Engineer: The target is a CdiI immunity protein domain-containing protein from Morganellaceae, possibly just one domain of it.

Target sequence: MAPIMRKNQLKQQKEKDQVADMNENIKLRLLENKDDLIEGTFCYSLFEESIFCPDLMTEFVEIAEFFLSYNNDLEIKQLLEWIISCVEQCFSSHHDENDYYHIKNYSIDIESKWENIWKPKLNYLLDIKGN

Starting nanobody: DVQLVESGGGLVQAGGSLRLSCAASGFTFSDYSMYWGRQAPGKGREWVSGIFYFTGSTFYADSVKGRFTISRDNAKNTLYLQMNNLKPEDTALYYCARHEDGVGLDFYWGQGTQVTVSS

The predicted pose of the binder on its target:
């Protein structure tokens, strides 16, 4: 039987990794949005709770800016592209009367801020240091 | 008008500590993430640390991790930077900052407070 890592050994390894790299903690904070089981992220709120949280989107954009100012990181840029695509799909689904998905707190103001503030900032971050 | 006023800098020996303060006015402090930056002589400005307004998450440059602690007191409209185990390479003019509103990545910056670490 293959060795089974004990819970305490796994916890010690995760804590050691986090202490060793503060920039890796920033990256991990951003990447939490890919895991739909992590409450408190923008993506969990939008995908699992059907709530567009403006404060979480604003914070996500600010964290992404801080990280990408130091790092031309392809994985994070792919995350930004994926989030843009997912948010666009959520608005498209909201407006499709044949779709079961609806944004519970939808407003024209939220969608306008997405189109004019958050999406442009995310697109700008995709181009930092690239070109 | 947005105002950011730093204080608490000074001359300190290597291994020592300082606590910087940034008094903010002209905006609703608790609605904004706040940042510390620094500029050493003859070098460009670099980010040091940030604290996000909604979750309170904190971030640090690799060069200061484990030595510096950012914090805020929303009731006093004040941002702090506790600097421990100071090194000569920490010598710089330290600024607090806040994002400008709208699209773009521009910041309001304070006037700065000088930190000088002697060997």
């Amino acid at each position: 039987m293959a060795p089974i890592m004990r819970k305490n050994q796994l916890k010690q390894q995760k804590e050691k990794d986090q202490v060793a790299d503060m920039n890796e903690n920033i990256k991990l904070r951003l990447l939490e949005n890919k895991d739909d089981l992590i409450e408190g992220t923008f993506c969990y709120s939008l995908f699992e709770e059907s709530i567009f949280c403006p404060d979480l989107m604003t914070e996500f954009v600010e964290i992404a800016e801080f990280f990408l100012s130091y790092n031309n990181d392809l994985e994070i840029k792919q995350l930004l592209e994926w989030i843009i695509s997912c948010v666009e799909q959520c608005f498209s689904s909201h407006h499709d009367e044949n779709d079961y998905y609806h944004i519970k707190n939808y407003s024209i103001d939220i969608e306008s801020k997405w189109e004019n503030i958050w999406k442009p900032k995310l697109n700008y971050l995709l181009d930092i240091k690239g070109n | 008008d947005v105002q950011l006023v730093e204080s608490g800098g000074g001359l300190v020996q290597a291994g020592g500590s300082l606590r910087l303060s940034c008094a903010a006015s002209g905006f609703t402090f608790s609605d904004y993430s706040m940042y510390w930056g620094r500029q050493a002589p003859g070098k460009g400005r670099e980010w040091v640390s940030g604290i996000f307004y909604f979750t309170g998450s904190t971030f640090y440059a690799d060069s200061v991790k484990g030595r510096f602690t950012i914090s805020r007191d929303n009731a006093k409209n004040t941002l702090y930077l506790q600097m421990n185990n100071l090194k000569p390479e920490d010598t710089a003019l330290y600024y607090c900052a806040r994002h400008e509103d709208g699209v773009g990545l521009d910041f309001y910056w304070g006037q700065g407070t000088q930190v000088t670490v002697s060997s």

What is the site like?

Analyst: It is helical, with acidic Asp55, Glu59, Glu62 and Glu65 alongside hydrophobic Ile26, Ile63 and Phe66. Every structure and binding outcome here is a computational prediction, not an assay result. Numbering is sequential along each chain, without an antibody scheme, and all mutations are in the binder.

Engineer: Would p.Phe54Trp in CDR2 be a step backward?

Analyst: Yes, predicted binding worsens sharply. Phe54 rests against target Cys53, Asp55 and Leu56, while tryptophan yields no reliable pose. Its larger ring may not fit.

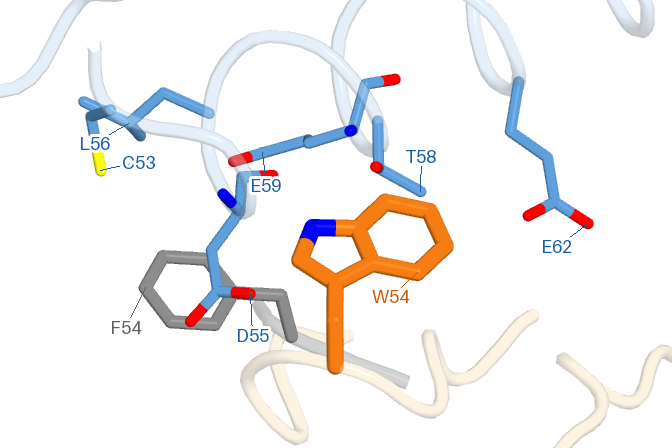
The p.Phe54Trp site, with the old side chain gray, the new one orange, and target residues including Cys53, Asp55 and Leu56 blue. The close-ups each come from a single predicted structure, whose polar contacts are dashed; the description keeps to bonds found in a majority of the models.

Engineer: Would you expect p.Leu105Val in CDR3 to destabilise the complex?

Analyst: No, predicted stability stays about the same. Leucine grazes target Glu65; valine packs against it and target Tyr124 and adds a backbone hydrogen bond to Glu65. The extra contacts bring no clear benefit, so leucine stays.

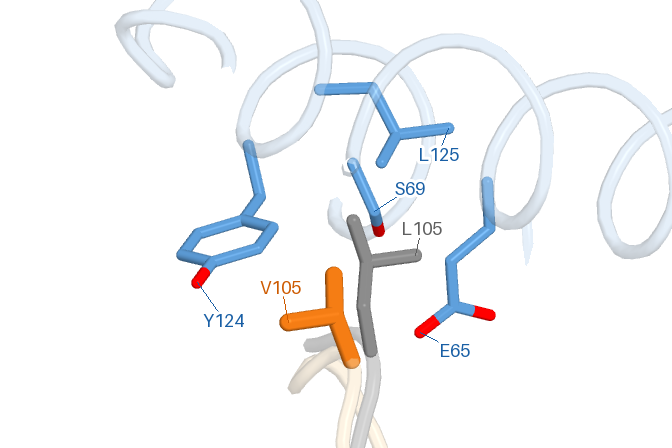
Overlay of p.Leu105Val near target Glu65 and Tyr124.

Engineer: Where does p.Asp101Tyr in CDR3 land relative to the baseline, our best design so far?

Analyst: Above it in the predictions, so it becomes the baseline. Aspartate has no steady contact, and tyrosine only brushes target Thr58. Elsewhere, binder Ser57 and the Leu105 backbone gain hydrogen bonds to target Arg29 and Glu65, respectively. Removing a negative charge near an acidic surface may help.

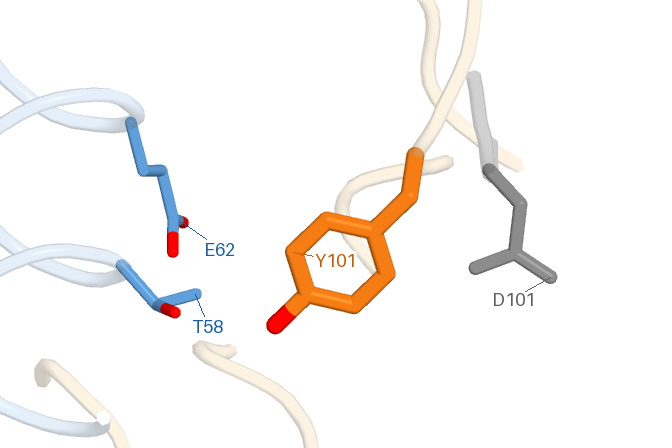
Overlay of p.Asp101Tyr near target Thr58 and Glu62.

Engineer: Is p.Phe54Ile enhancing, neutral or detrimental for affinity?

Analyst: Enhancing, as modelled, and it carries forward. Of phenylalanine's contacts with target Cys53, Asp55, Leu56 and Glu59, isoleucine keeps only Asp55. The pose shifts: binder Tyr35 and Phe59 reach target Met22, and binder Ser57 hydrogen-bonds to Glu59, though other hydrogen bonds go, including binder Tyr53's to Asp55. The smaller residue may let the binder settle better.

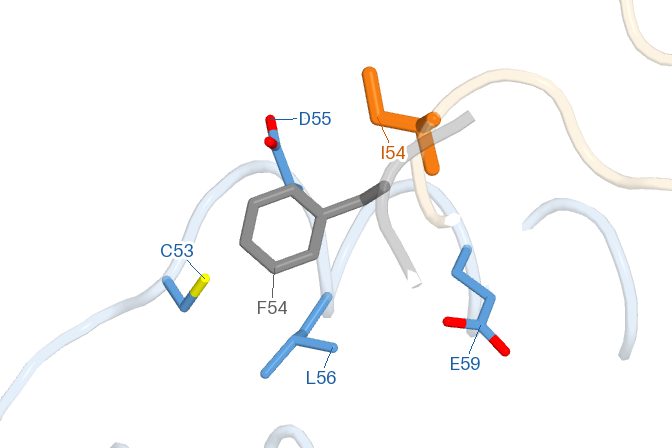
The p.Phe54Ile site beside target Cys53, Asp55, Leu56 and Glu59.

Engineer: Would p.Gly102Leu in CDR3 set the binder back?

Analyst: Yes, computed binding worsens. Glycine's backbone hydrogen-bonds to target Lys121, whereas leucine finds no lasting partner. Binder Phe59 also loses target Met22, and binder Lys65 loses target Asn25. The loop may need glycine's flexibility.

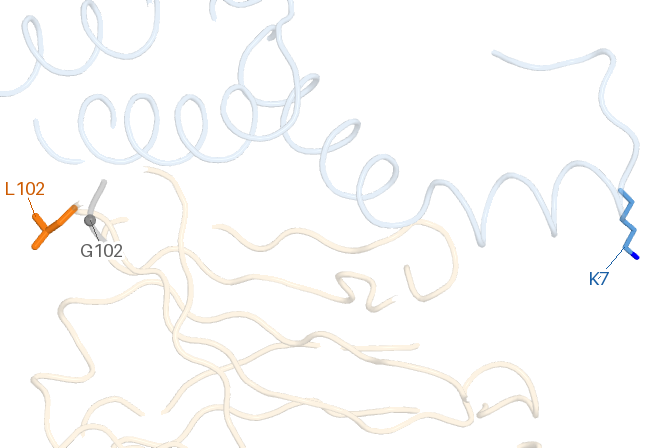
The p.Gly102Leu site with target Lys7.

Engineer: Should p.Ser57Ile in CDR2 destabilise the complex?

Analyst: Yes, severe destabilisation is predicted. Serine hydrogen-bonds to target Glu59, and the isoleucine design cannot be placed with confidence. Replacing a small hydroxyl with branched hydrocarbon probably suits that carboxylate poorly.

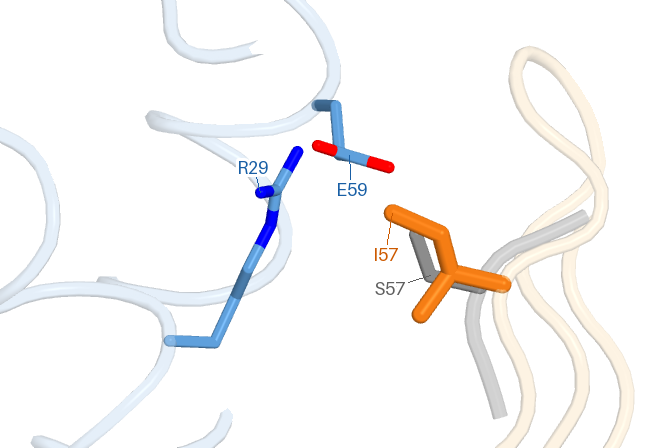
The p.Ser57Ile site with target Arg29 and Glu59.

Engineer: Where does p.Phe107Tyr in CDR3 fall against the baseline?

Analyst: Far below it, by prediction. Phe107 lies against target Phe66, and tyrosine gives no dependable pose. Its hydroxyl may be costly to bury there.

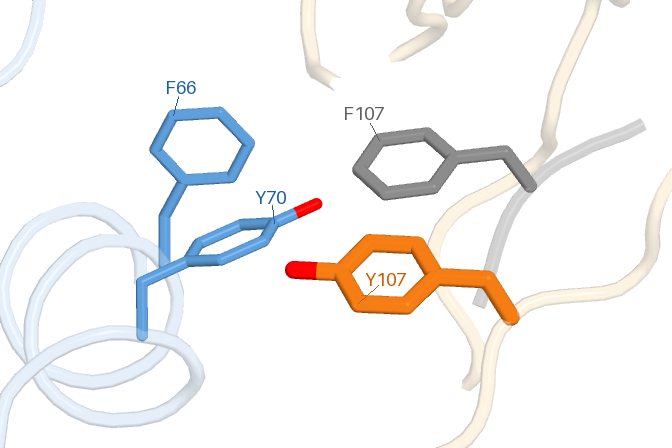
The p.Phe107Tyr site beside target Phe66 and Tyr70.

Engineer: How would you classify the effect of p.Tyr101Phe on affinity?

Analyst: Detrimental, as computed. In the current baseline, Tyr101 packs against and hydrogen-bonds to target Glu62. Phenylalanine leans on target Lys121 instead, and binder Glu46 loses target Gln18. A wholly nonpolar ring may suit this polar spot less well.

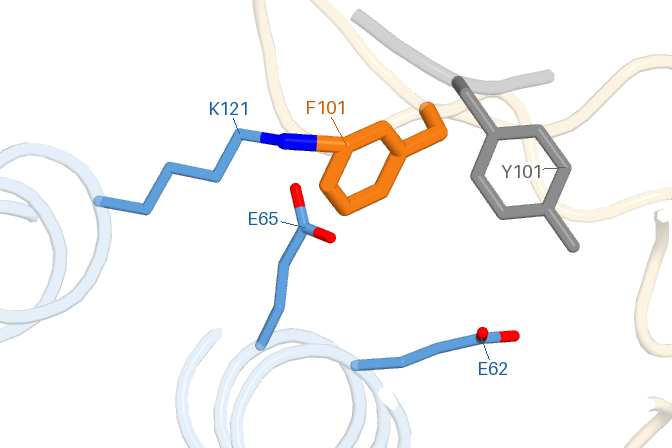
The p.Tyr101Phe site with target Glu62, Glu65 and Lys121.

Engineer: Would p.Tyr35Asp in CDR1 be a step backward?

Analyst: Yes, a large predicted one. Tyr35 sits against target Met22 and Phe66; with aspartate, no convincing pose emerges. A short, charged side chain is probably a poor cover for that hydrophobic patch.

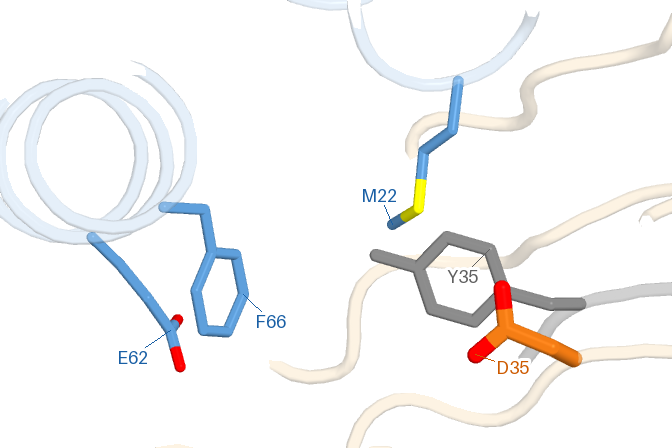
The p.Tyr35Asp site with target Met22, Glu62 and Phe66.

Engineer: Would you expect p.Gly102Glu to loosen the complex?

Analyst: Yes, it is expected to be much less stable. The baseline has glycine's backbone bond to target Lys121, but this design has no trustworthy pose. Since leucine also fares worse, having a side chain at all may be the problem.

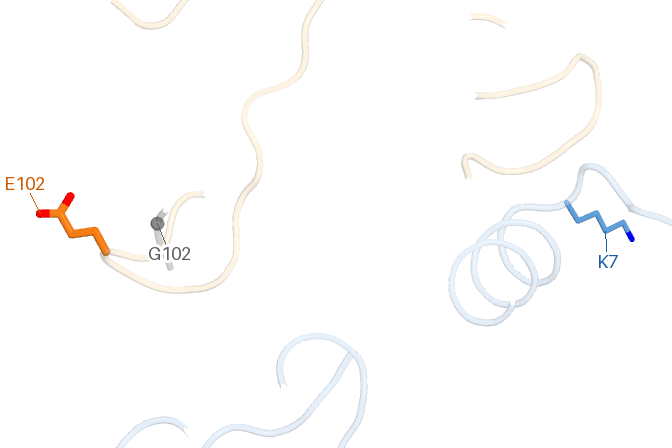
The p.Gly102Glu site with target Lys7.

Engineer: Where does p.Phe107Gly land?

Analyst: Far below the baseline in predicted binding. Glycine removes the ring that meets target Phe66, and the pose becomes uncertain. Together with the tyrosine design, this suggests a need for nonpolar bulk.

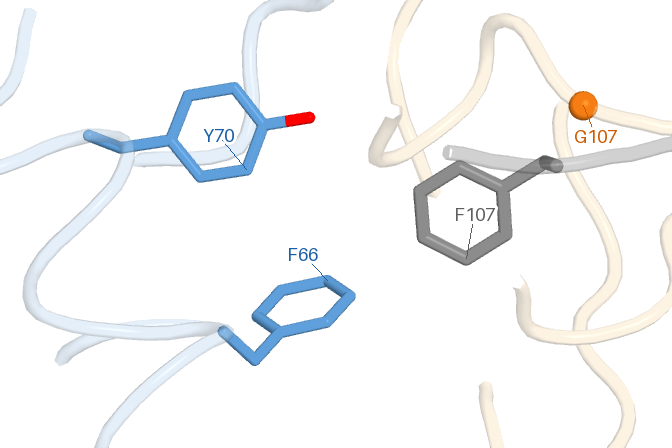
The p.Phe107Gly variant laid onto the earlier pose, near target Phe66 and Tyr70.

Engineer: Is p.Asp106Tyr in CDR3 enhancing, neutral or detrimental?

Analyst: Detrimental to modelled affinity. Neither residue touches the target consistently, so the contacts don't explain it.

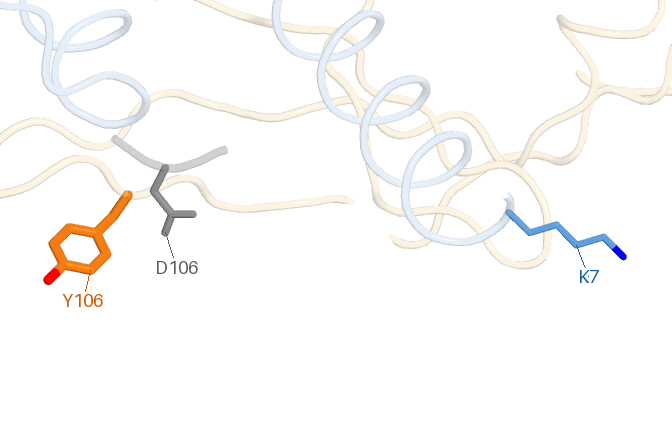
The p.Asp106Tyr site with target Lys7.

Engineer: Would p.Tyr101His lose ground?

Analyst: No, the prediction is more like standing still, and tyrosine stays. Histidine gives up target Glu62 without finding another steady partner, so that hydrogen bond seems dispensable. Binder Lys65 loses target Asn25, but a new backbone hydrogen bond from binder Gly104 to target Glu65 may compensate.

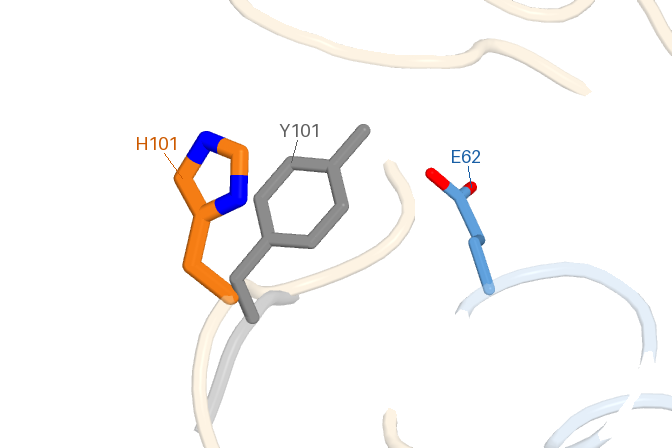
The p.Tyr101His site beside target Glu62.

Engineer: Is p.Phe52Tyr in CDR2 likely to destabilise the complex?

Analyst: Yes, greatly, according to the predictions. Phe52 now rests on target Glu62, and tyrosine leaves no credible pose. There may be no room for a longer side chain.

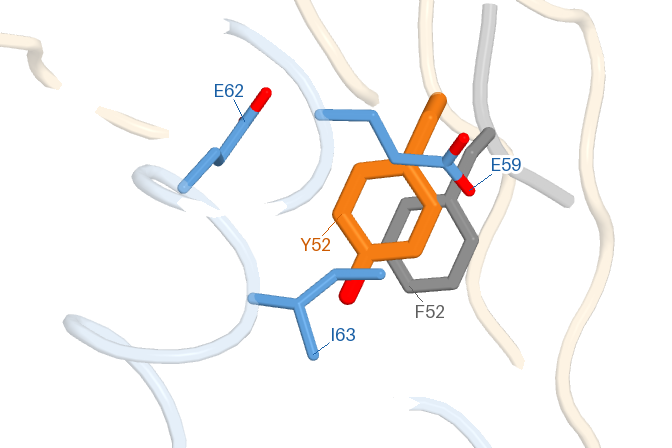
The p.Phe52Tyr site with target Glu59, Glu62 and Ile63.

Engineer: Where does p.Ser57Arg stand relative to the baseline?

Analyst: Far below it, as computed. Arginine replaces serine's hydrogen bond to target Glu59 with a salt bridge, but presses against the like-charged target Arg29. Binder Trp47, Phe59 and Lys65 lose contacts with target Tyr70, Met22 and Asn25, respectively. Given the isoleucine result, bulk probably hurts here, with repulsion adding to the cost.

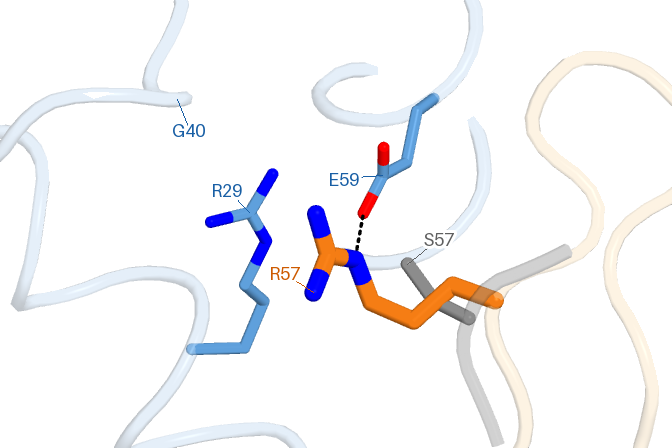
The p.Ser57Arg site with target Arg29 and Glu59.

Engineer: How would you classify p.Phe52Ile?

Analyst: Strongly enhancing for predicted affinity, and it joins the baseline. Packing moves from target Glu62 to Glu59 and Ile63, which Phe52 touches in the starting design, although binder Lys65 loses its bond to target Asn25. A compact, branched hydrophobe may fit the shifted pose better than a ring.

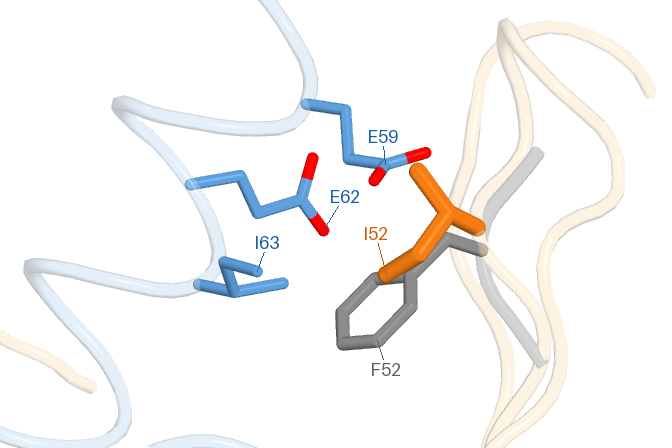
The p.Phe52Ile site with target Glu59, Glu62 and Ile63.

Engineer: Would p.Val103Leu in CDR3 be a step backward?

Analyst: No, predicted binding is about level, so valine stays. Valine skims target Tyr124, while leucine packs against it and adds a backbone hydrogen bond. Binder Leu105 also gains a backbone bond to target Glu65, with no clear net benefit.

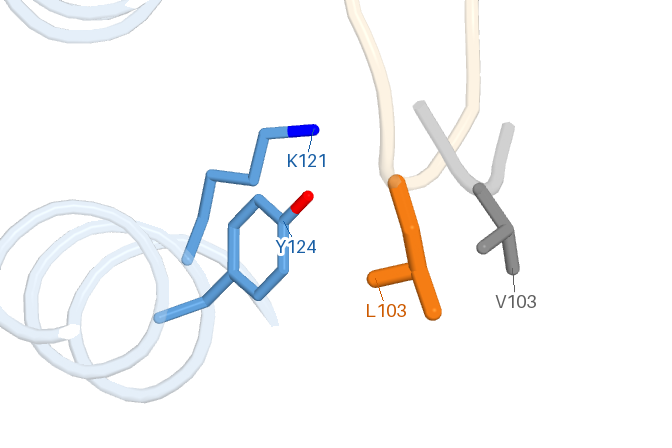
The p.Val103Leu site near target Lys121 and Tyr124.

Engineer: Which design is best overall?

Analyst: The one carrying p.Phe52Ile + p.Phe54Ile + p.Asp101Tyr. It is predicted to bind far better than the start, with a confidently modelled interface.

Its sequence: DVQLVESGGGLVQAGGSLRLSCAASGFTFSDYSMYWGRQAPGKGREWVSGIIYITGSTFYADSVKGRFTISRDNAKNTLYLQMNNLKPEDTALYYCARHEYGVGLDFYWGQGTQVTVSS

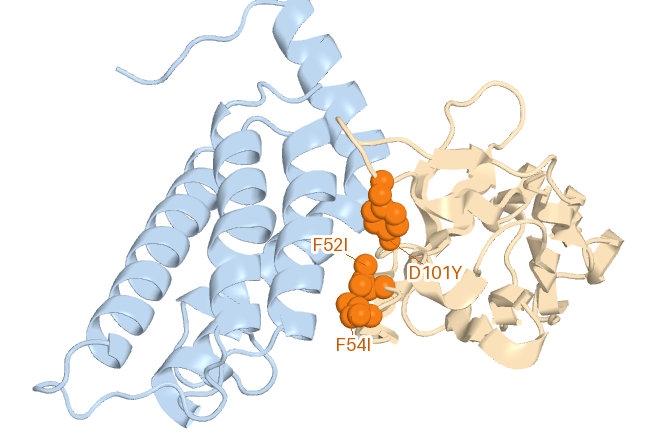
The whole final complex, with the target pale blue, the binder pale orange and the mutated side chains as orange spheres.

Engineer: What does this target want from a binder?

Analyst: The predictions favor hydrophobic cover for target Met22, Ile26, Ile63 and Phe66, supplied by binder Tyr35, Trp47, Ile52, Phe59, Leu105 and Phe107. At binder positions 52 and 54, they prefer isoleucine to the aromatic rings compared here.

For the target's acids, they favor uncharged hydrogen-bond partners: binder Thr55 and Ser57 for Glu59, and binder Ser33, His99 and Tyr101 for Glu62. Histidine does about as well at 101 without that contact. Binder position 102 is best left as glycine, its backbone meeting target Lys121.

On the binder, they disfavor bulk at 57 or 102, an added hydroxyl at 52 or 107, loss of the ring at 35 or 107, phenylalanine at 101 and tyrosine at 106. Extra contacts alone, even a salt bridge, do not ensure better predicted binding.